Nanobody substitutions against a DUF386 domain-containing protein

The nanobody covers a surface of the target, a DUF386 domain-containing protein, made mostly of β-strands and bordered by loop residues and a short stretch of helix. Every structure and outcome here reflects a computed view of the interface rather than a laboratory measurement.

Target sequence: MIYGNIHQQETYEFLPAAIRRCLTFARTPEFAALATGSHPIEGKECFVNIASYTTKPEAECSWEAHKDYLDIHILSEGSEYIDIAFLENMKLGAYHKDSDYQEVTGKSQARVLLQPGDFLICFPEDGHKPGIAAETPAPLKKGIFKVRI

Starting nanobody: QVQLVESGGGLVQAGGSLKVSCAASGRGVSGLDFAWFRQAPGKEREFVSGIARNHMEFYADSVKGRFTISRDNTKNTVSLQMDSLKPEDTAVYYCAAKRFSPQFFADEDDADYWGQGTQVTVSS

In silico complex, binder last:
């Protein structure tokens, strides 16, 4: 997993081109203006899910991981905590291949705060629990980029 | 196949509340993402709110903070609690479903199944 900010462009030049294109797009007004829903960037190889929702207490949030795609969570409005853990330290439940959704349970190893422009890259070995309220439940808007591995 | 049946529509005064429900039945209903769409007279159908099987919720900006979507997997029902209703919320509300994918369900063209709709009328 990689925690960073989209405005630190030089810092992340080492990343694969597919990821860098997502970060470059995230800096544009077009990204900030995307409506809730799914938007293709390169067909099914790369797309972004735009989510607008209210954060919740940690106990109401769910762990997840993915096998076919990596995630890039990039906040445009509001804030959230995302809990993270390596999957080897977690208990795996069912894998839902059609949605590329791995059910995960276990204890958090770390917590990151995402603010507007912050990102978290989650690879297949990275369990993550997004949507956690930083103080009280509050609205946010974010993109979740999916890049096929 | 999957069938979706909406209920709970009606007439309500501005500022009031109403709950619409969608009963899903048939083979494979546990593998579906659900969304509510609405169509006002003379307008195109528009996304209102969606909920994935993992309970991730998302909303159109026009209803965020006023509407709450929920899902009961044991009853195979999806509900939309609509608070602080405005005359602009007057529409036929449609339940829609799409088989799971990594893409969020908010585009009506992606729907695999549709309900018949339920009328919601908000008077001033």
């Amino acid at each position: 997993m990689i925690y960073g900010n989209i405005h630190q462009q030089e810092t992340y030049e080492f990343l694969p081109a597919a990821i860098r294109r997502c970060l470059t797009f995230a800096r544009t007004p077009e990204f900030a203006a995307l409506a809730t829903g799914s938007h293709p960037i390169e067909g099914k190889e790369c797309f972004v899910n735009i989510a607008s929702y209210t954060t919740k207490p940690e106990a109401e949030c769910s762990w997840e991981a993915h096998k076919d795609y990596l995630d890039i969570h990039i906040l445009s409005e509001g804030s959230e905590y995302i809990d993270i853990a390596f999957l080897e330290n977690m208990k795996l439940g069912a894998y839902h291949k059609d949605s590329d959704y791995q059910e995960v349970t276990g204890k958090s190893q770390a917590r990151v705060l995402l603010q507007p422009g912050d990102f978290l890259i989650c690879f297949p070995e990275d369990g993550h629990k997004p949507g956690i309220a930083a103080e009280t439940p509050a609205p946010l808007k974010k993109g979740i980029f999916k890049v096929r591995i | 196949q999957v069938q979706l049946v909406e209920s709970g529509g009606g007439l309500v005064q501005a500022g009031g509340s109403l709950k619409v429900s969608c009963a899903a039945s048939g083979r494979g209903v546990s593998g579906l993402d659900f969304a509510w769409f609405r169509q006002a007279p003379g307008k195109e159908r528009e996304f209102v709110s969606g909920i994935a099987r993992n309970h991730m919720e998302f909303y159109a900006d026009s209803v965020k903070g006023r509407f709450t979507i929920s899902r009961d997997n044991t009853k195979n029902t999806v509900s939309l609690q609509m608070d602080s209703l405005k005359p602009e919320d007057t529409a036929v509300y449609y339940c829609a479903a799409k088989r799971f994918s990594p893409q969020f369900f908010a585009d009506e063209d992606d729907a695999d199944y549709w309900g018949q709709g339920t009328q919601v009328t908000v008077s001033s």

Residues are numbered sequentially along each chain, not by an antibody scheme. At the start, the binder's CDR2 reaches target Thr36, Ser52, Lys56, His96 and Tyr101. Its CDR3 lies across the strands around target Gly37 and Asn49 and extends to the helical Asp98 and Ser99. Each variant is built from and compared with the parent, meaning the best design so far.

1. The S101G substitution is predicted to severely compromise affinity for the target. Binder Ser101, in CDR3, only grazes target Asp98 and Ser99, yet the glycine variant cannot be placed reliably. Such light contact does not explain the loss, although glycine may make the loop too flexible. Ser101 stays.

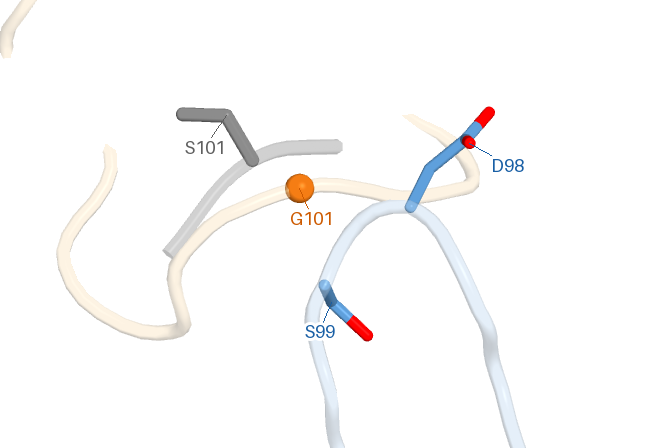
S101G is shown with target Asp98 and Ser99, the old side chain in gray, the new one in orange and target residues in blue. Only one of the repeated predictions is pictured each time, with dashes for its possible hydrogen bonds; the text follows the consensus of the predictions, so the two can differ.

2. Variant S101D gives a large predicted affinity loss. The aspartate forms a backbone-to-backbone hydrogen bond with target Asp98, and binder Arg53 gains a salt bridge to the same residue, while binder Phe100 loses its packing against target Ser99. Placing a negative charge near Asp98 may cost more than the new bonds return, and the parent is kept.

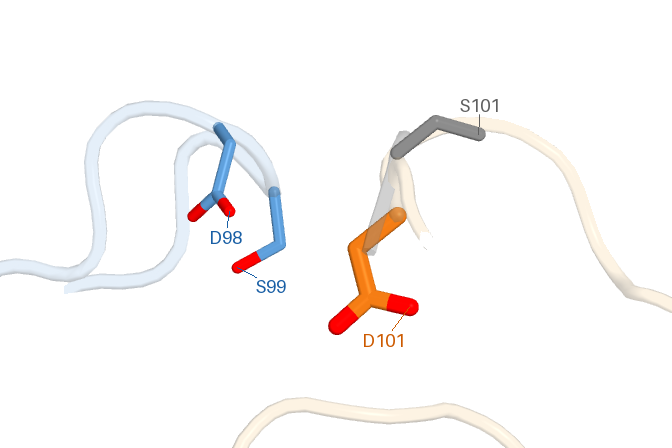
S101D is shown beside target Asp98 and Ser99.

3. When F104E is applied, contact with the target is expected to weaken sharply. In CDR3, binder Phe104 rests on target Gly37, Asn49, Ile50 and Ala51 and makes a backbone hydrogen bond to Asn49. Glutamate leaves no dependable binding geometry, probably because burying a charge on this uncharged patch is costly. Phe104 stays.

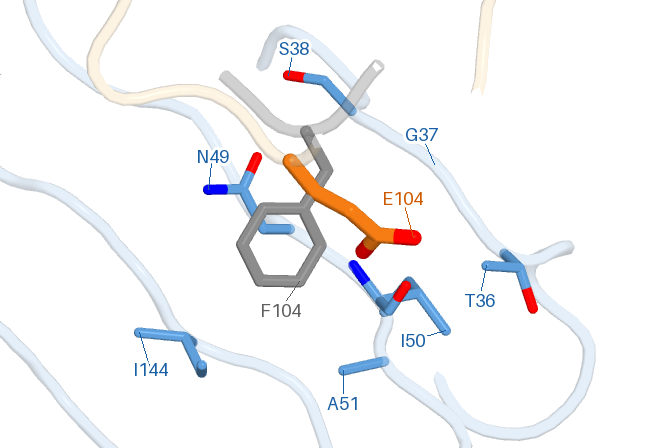
F104E is shown with target residues including Gly37, Asn49, Ile50 and Ala51.

4. In terms of predicted binding, S101Y is a long step backward from the parent. Where serine lightly touches target Asp98 and Ser99, tyrosine leaves the binder's placement uncertain. A rigid ring may be hard to accommodate in this loop, and the substitution is dropped.

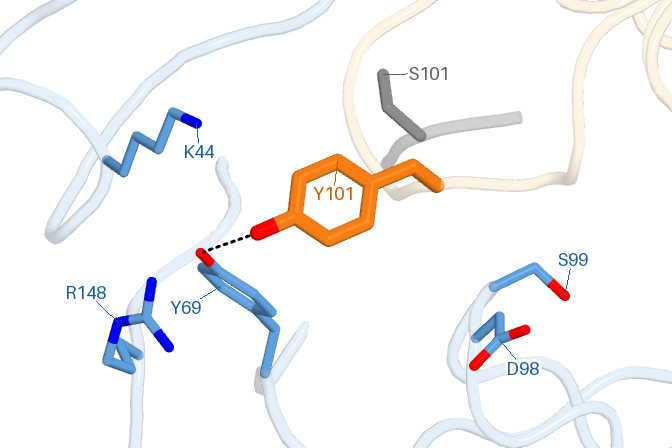
S101Y is shown with target Lys44, Tyr69, Asp98, Ser99 and Arg148.

5. In the A106V variant, modelled recognition of the target is far poorer than in the parent. Binder Ala106, in CDR3, just brushes target Thr36 and Gly37, and valine yields no reliable complex. Its branched side chain may crowd the interface or distort the loop, so alanine remains.

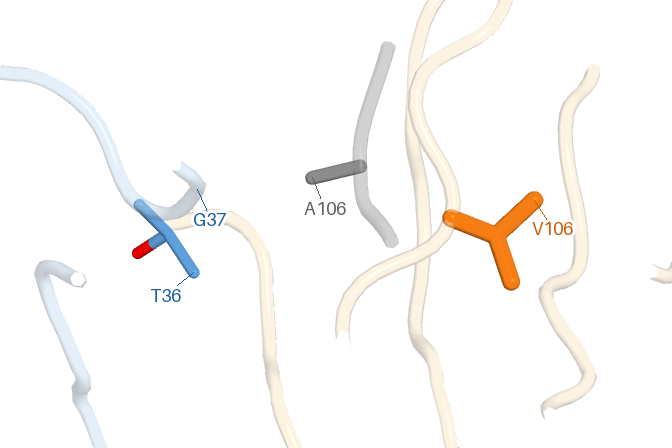
A106V is laid onto the parent's pose beside target Thr36 and Gly37.

6. The F104S substitution greatly reduces predicted affinity. The binder no longer settles convincingly on the target. Serine is small and polar, so it presumably cannot replace the ring's cover over target Gly37 and the strand from Asn49 to Ala51. The parent stands.

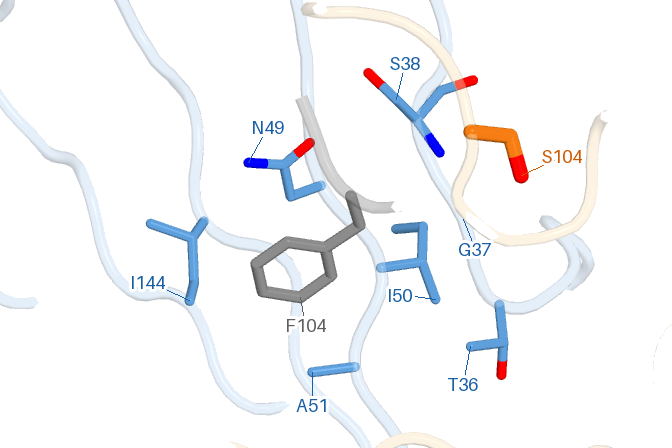
F104S is laid onto the parent's pose near target Gly37, Asn49, Ile50 and Ala51.

7. Variant F104W brings a steep loss of predicted affinity. Tryptophan is aromatic like phenylalanine, yet it gives no trustworthy arrangement on the target. The space over target Gly37, Asn49 and Ala51 may be too tight for its double ring. Phe104 is again retained.

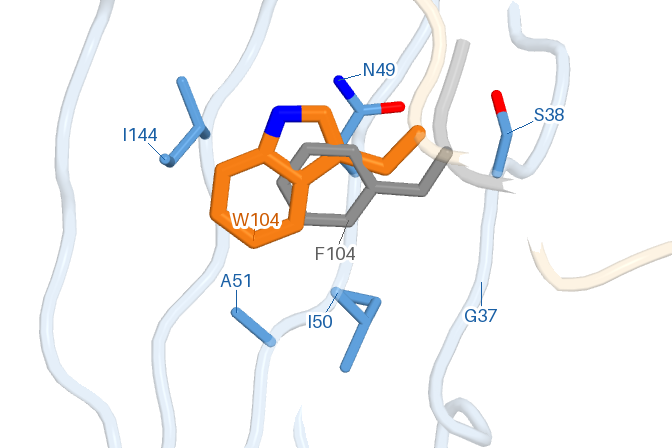
F104W is shown with target Gly37, Ser38, Asn49, Ile50, Ala51 and Ile144.

8. With M56F applied, contact with the target is expected to strengthen. Binder Met56, in CDR2, scarcely reaches target Glu64, whereas phenylalanine lies against target Ala51 and Tyr53. The gain plausibly comes from trading a flexible, little-used side chain for a ring that buries nonpolar surface. This variant becomes the parent.

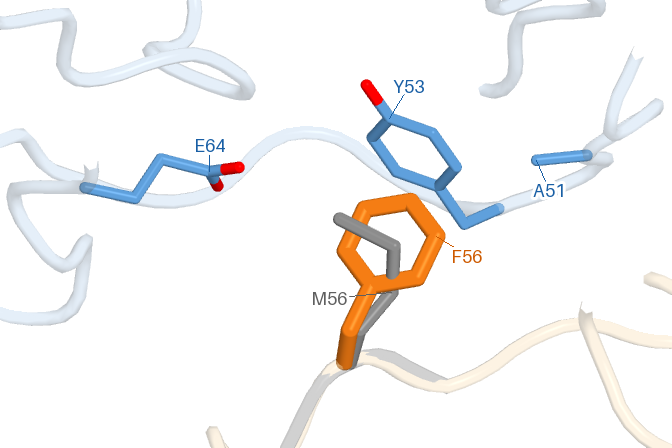
M56F is shown with target Ala51, Tyr53 and Glu64.

9. For predicted binding, A106V is a major step backward from this parent too. Alanine's faint contact with target Thr36 and Gly37 again gives way to an uncertain complex. Binder Phe56 apparently cannot offset whatever valine disturbs, and Ala106 stays.

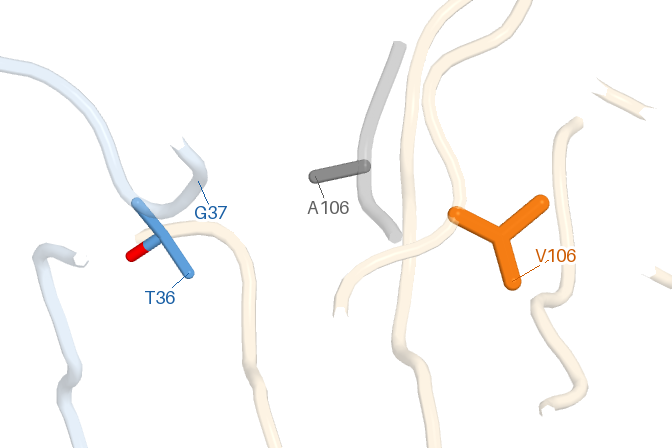
A106V is overlaid on the parent's pose with target Thr36 and Gly37.

10. In the Y59R variant, computed recognition of the target is poorer than in the parent. Binder Tyr59, in CDR2, makes backbone hydrogen bonds with target Thr36 and Ser52. Arginine keeps the Ser52 bond, leans on target Tyr53 and hydrogen-bonds to target Thr54, but the Thr36 bond disappears, as does the packing of binder Lys64 against Ser52. These losses seem to outweigh the additions, and tyrosine is kept.

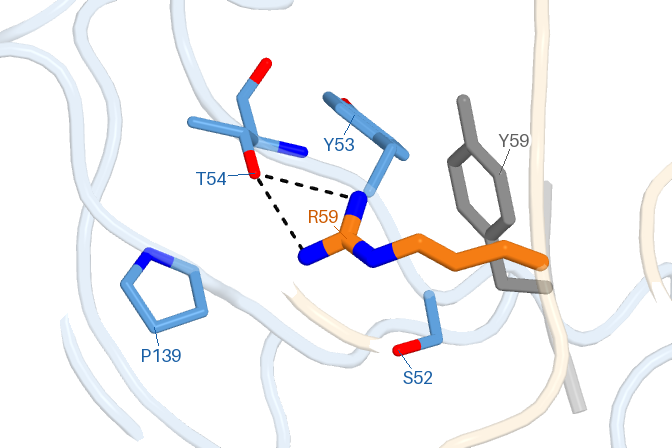
Y59R is shown with target Ser52, Tyr53, Thr54 and Pro139.

11. The F104L substitution is predicted to boost affinity for the target. Like phenylalanine in the parent, leucine sits against target Gly37, Asn49 and Ala51 and makes the backbone hydrogen bond to Asn49, so the contacts alone do not explain the gain. Read alongside glutamate, serine and tryptophan, the result suggests that a medium-sized hydrophobic side chain fits best. The new parent carries M56F+F104L.

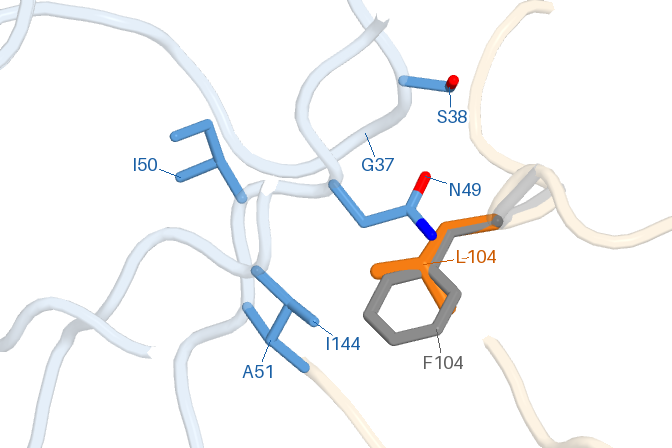
F104L is shown with target residues including Gly37, Asn49 and Ala51.

12. Variant S101G, built on this parent, again shows a large predicted affinity loss. Serine still only skims target Asp98 and Ser99, and glycine still leaves the complex poorly defined. The repeat is consistent with a role for this position in holding the loop's shape. Serine remains.

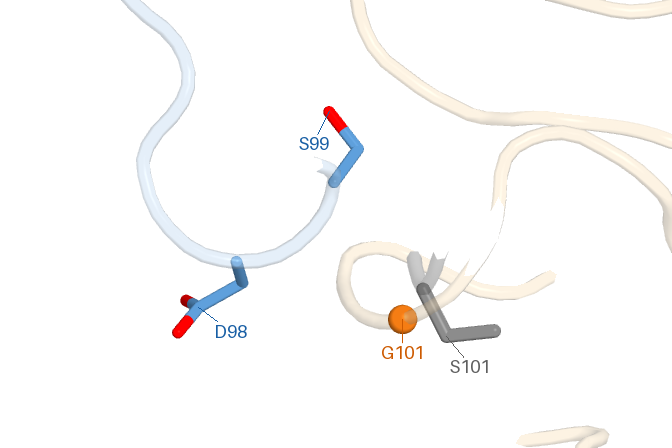
S101G is shown next to target Asp98 and Ser99.

13. When F58Y is applied, contact with the target is expected to persist about unchanged. Either ring at this CDR2 position rests against target Thr36, and the added hydroxyl finds no new partner on the target. The parent keeps Phe58.

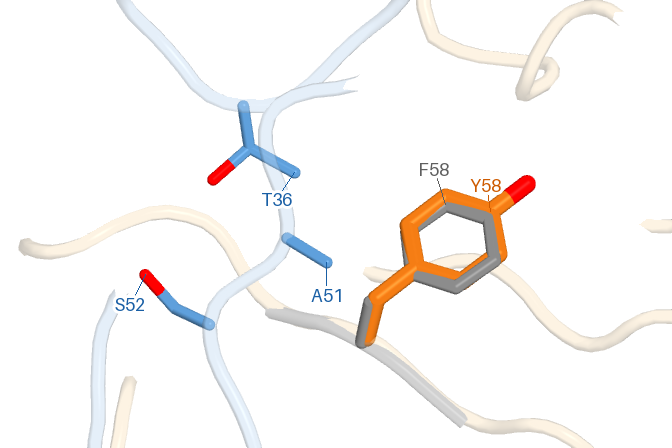
F58Y is shown with target Thr36, Ala51 and Ser52.

14. In terms of modelled binding, A106Y falls far behind the parent. With tyrosine replacing the alanine beside target Thr36 and Gly37, no credible placement emerges. Both larger residues tried here fare badly, suggesting that light contact need not mean spare room. Ala106 is retained.

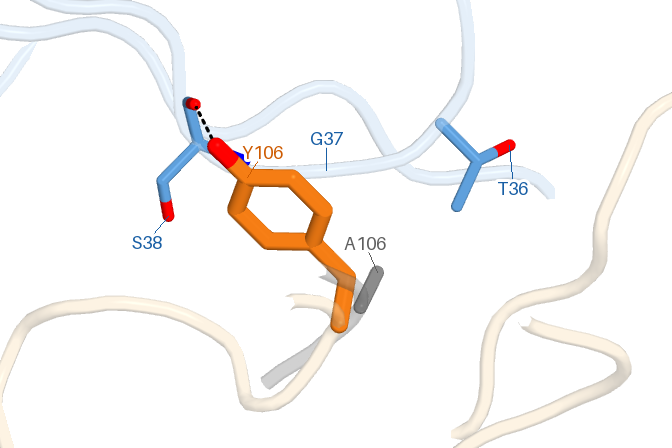
A106Y is shown with target Thr36, Gly37 and Ser38.

15. In the Y59F variant, predicted recognition of the target roughly equals that of the parent. Phenylalanine preserves the backbone hydrogen bonds with target Thr36 and Ser52. The hydroxyl therefore looks dispensable, while the contrast with arginine suggests that the ring helps position the backbone. Tyr59 stays.

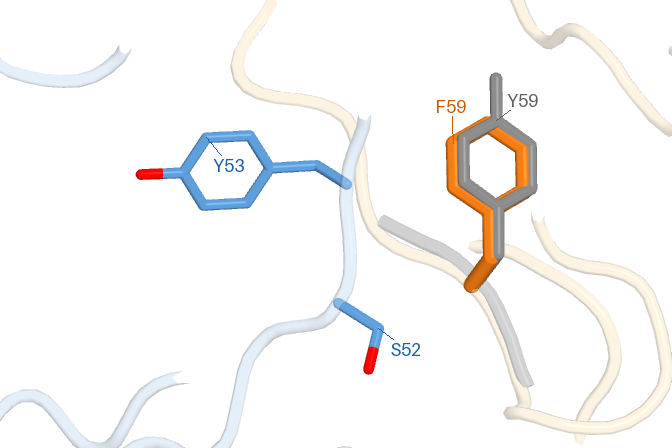
Y59F is shown with target Ser52 and Tyr53.

16. The F100A substitution raises predicted affinity for the target. Binder Phe100, in CDR3, presses against target Asp98, whereas alanine hardly touches Asp98 and Ser99. Reduced contact does not itself explain a gain, but a bulky hydrophobic ring may be a poor neighbour for a carboxylate that prefers water. The parent now carries M56F+F100A+F104L.

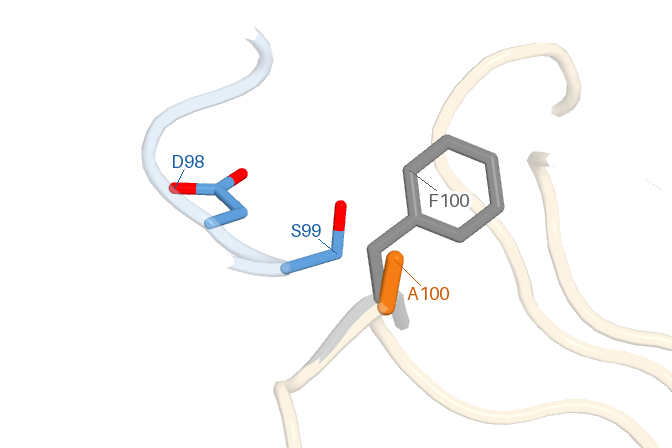
F100A is shown with target Asp98 and Ser99.

17. Variant S101R leaves predicted affinity about level with the parent. Arginine, like serine, only grazes target Asp98 and Ser99, while binder framework residue Asp61 gains a salt bridge to target Lys141. Size alone therefore cannot account for the results at this position. A flexible, positive side chain may suit the vicinity of Asp98, or binder Ala100 may make room, and no variant separates these possibilities. Ser101 is kept.

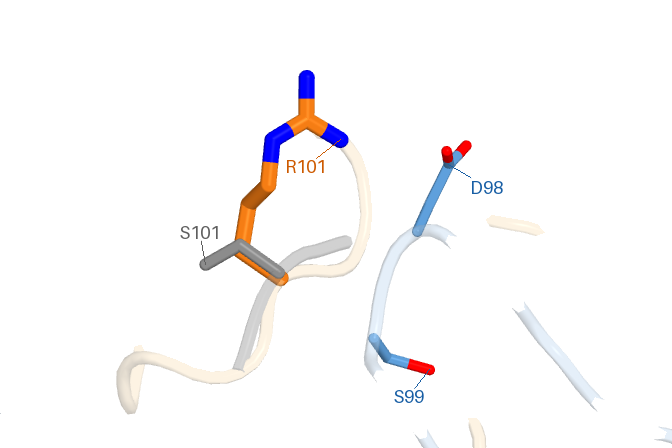
S101R is shown with target Asp98 and Ser99.

18. With F58E applied, contact with the target is expected to weaken greatly. Glutamate touches target Ala51 and hydrogen-bonds to the backbone of target Ser52, but the ring's packing against target Thr36 is gone, and binder Tyr59 loses its backbone hydrogen bond to Thr36. As with Y59R, new contacts seem unable to compensate for a looser hold on that threonine. The parent stands.

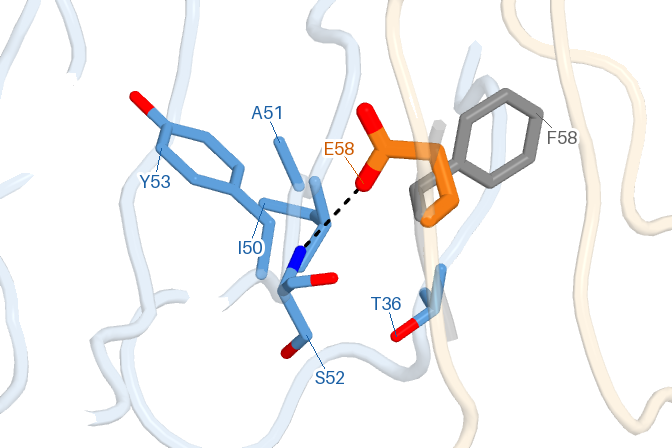
F58E is shown with target Thr36, Ile50, Ala51, Ser52 and Tyr53.

The best design overall is M56F+F100A+F104L. Its predicted binding is far better than that of the starting nanobody, and its interface is modelled with confidence.

Final nanobody: QVQLVESGGGLVQAGGSLKVSCAASGRGVSGLDFAWFRQAPGKEREFVSGIARNHFEFYADSVKGRFTISRDNTKNTVSLQMDSLKPEDTAVYYCAAKRASPQLFADEDDADYWGQGTQVTVSS

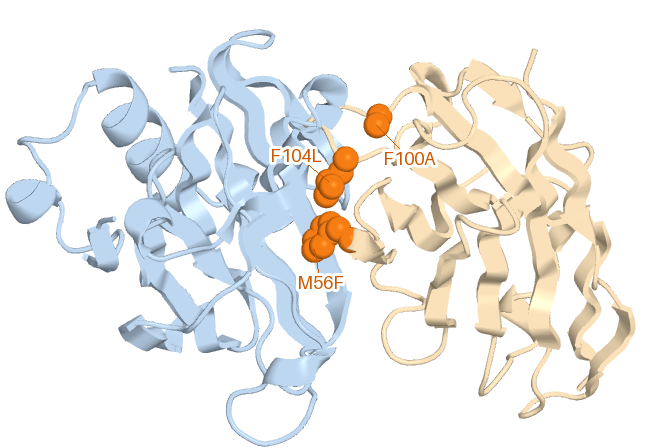
The whole final complex is shown with the target in pale blue, the binder in pale orange and the side chains that differ from the start as orange spheres.

The predictions favor a binder that covers the target's strands with well-fitted hydrophobic side chains. Binder position 104 does best with leucine over target Gly37, Asn49 and Ala51, and position 56 with phenylalanine against target Ala51 and Tyr53. Binder positions 58 and 59 each accept phenylalanine or tyrosine, which preserve the packing against target Thr36 and the backbone bonds to Thr36 and Ser52. Other contacts, including those of binder Pro102 and Gln103 and the salt bridge from binder Glu57 to target Lys56, appear in the final model but are untested by substitution.

Near target Asp98, the predictions favor alanine over phenylalanine at binder position 100 and serine at 101, with arginine tolerated there alongside Ala100. Binder position 106 is best left as a small alanine. The binder substitutions they argue against are glycine, aspartate or tyrosine at 101, glutamate, serine or tryptophan at 104, added bulk at 106, and charged replacements at 58 or 59 that give up contact with target Thr36.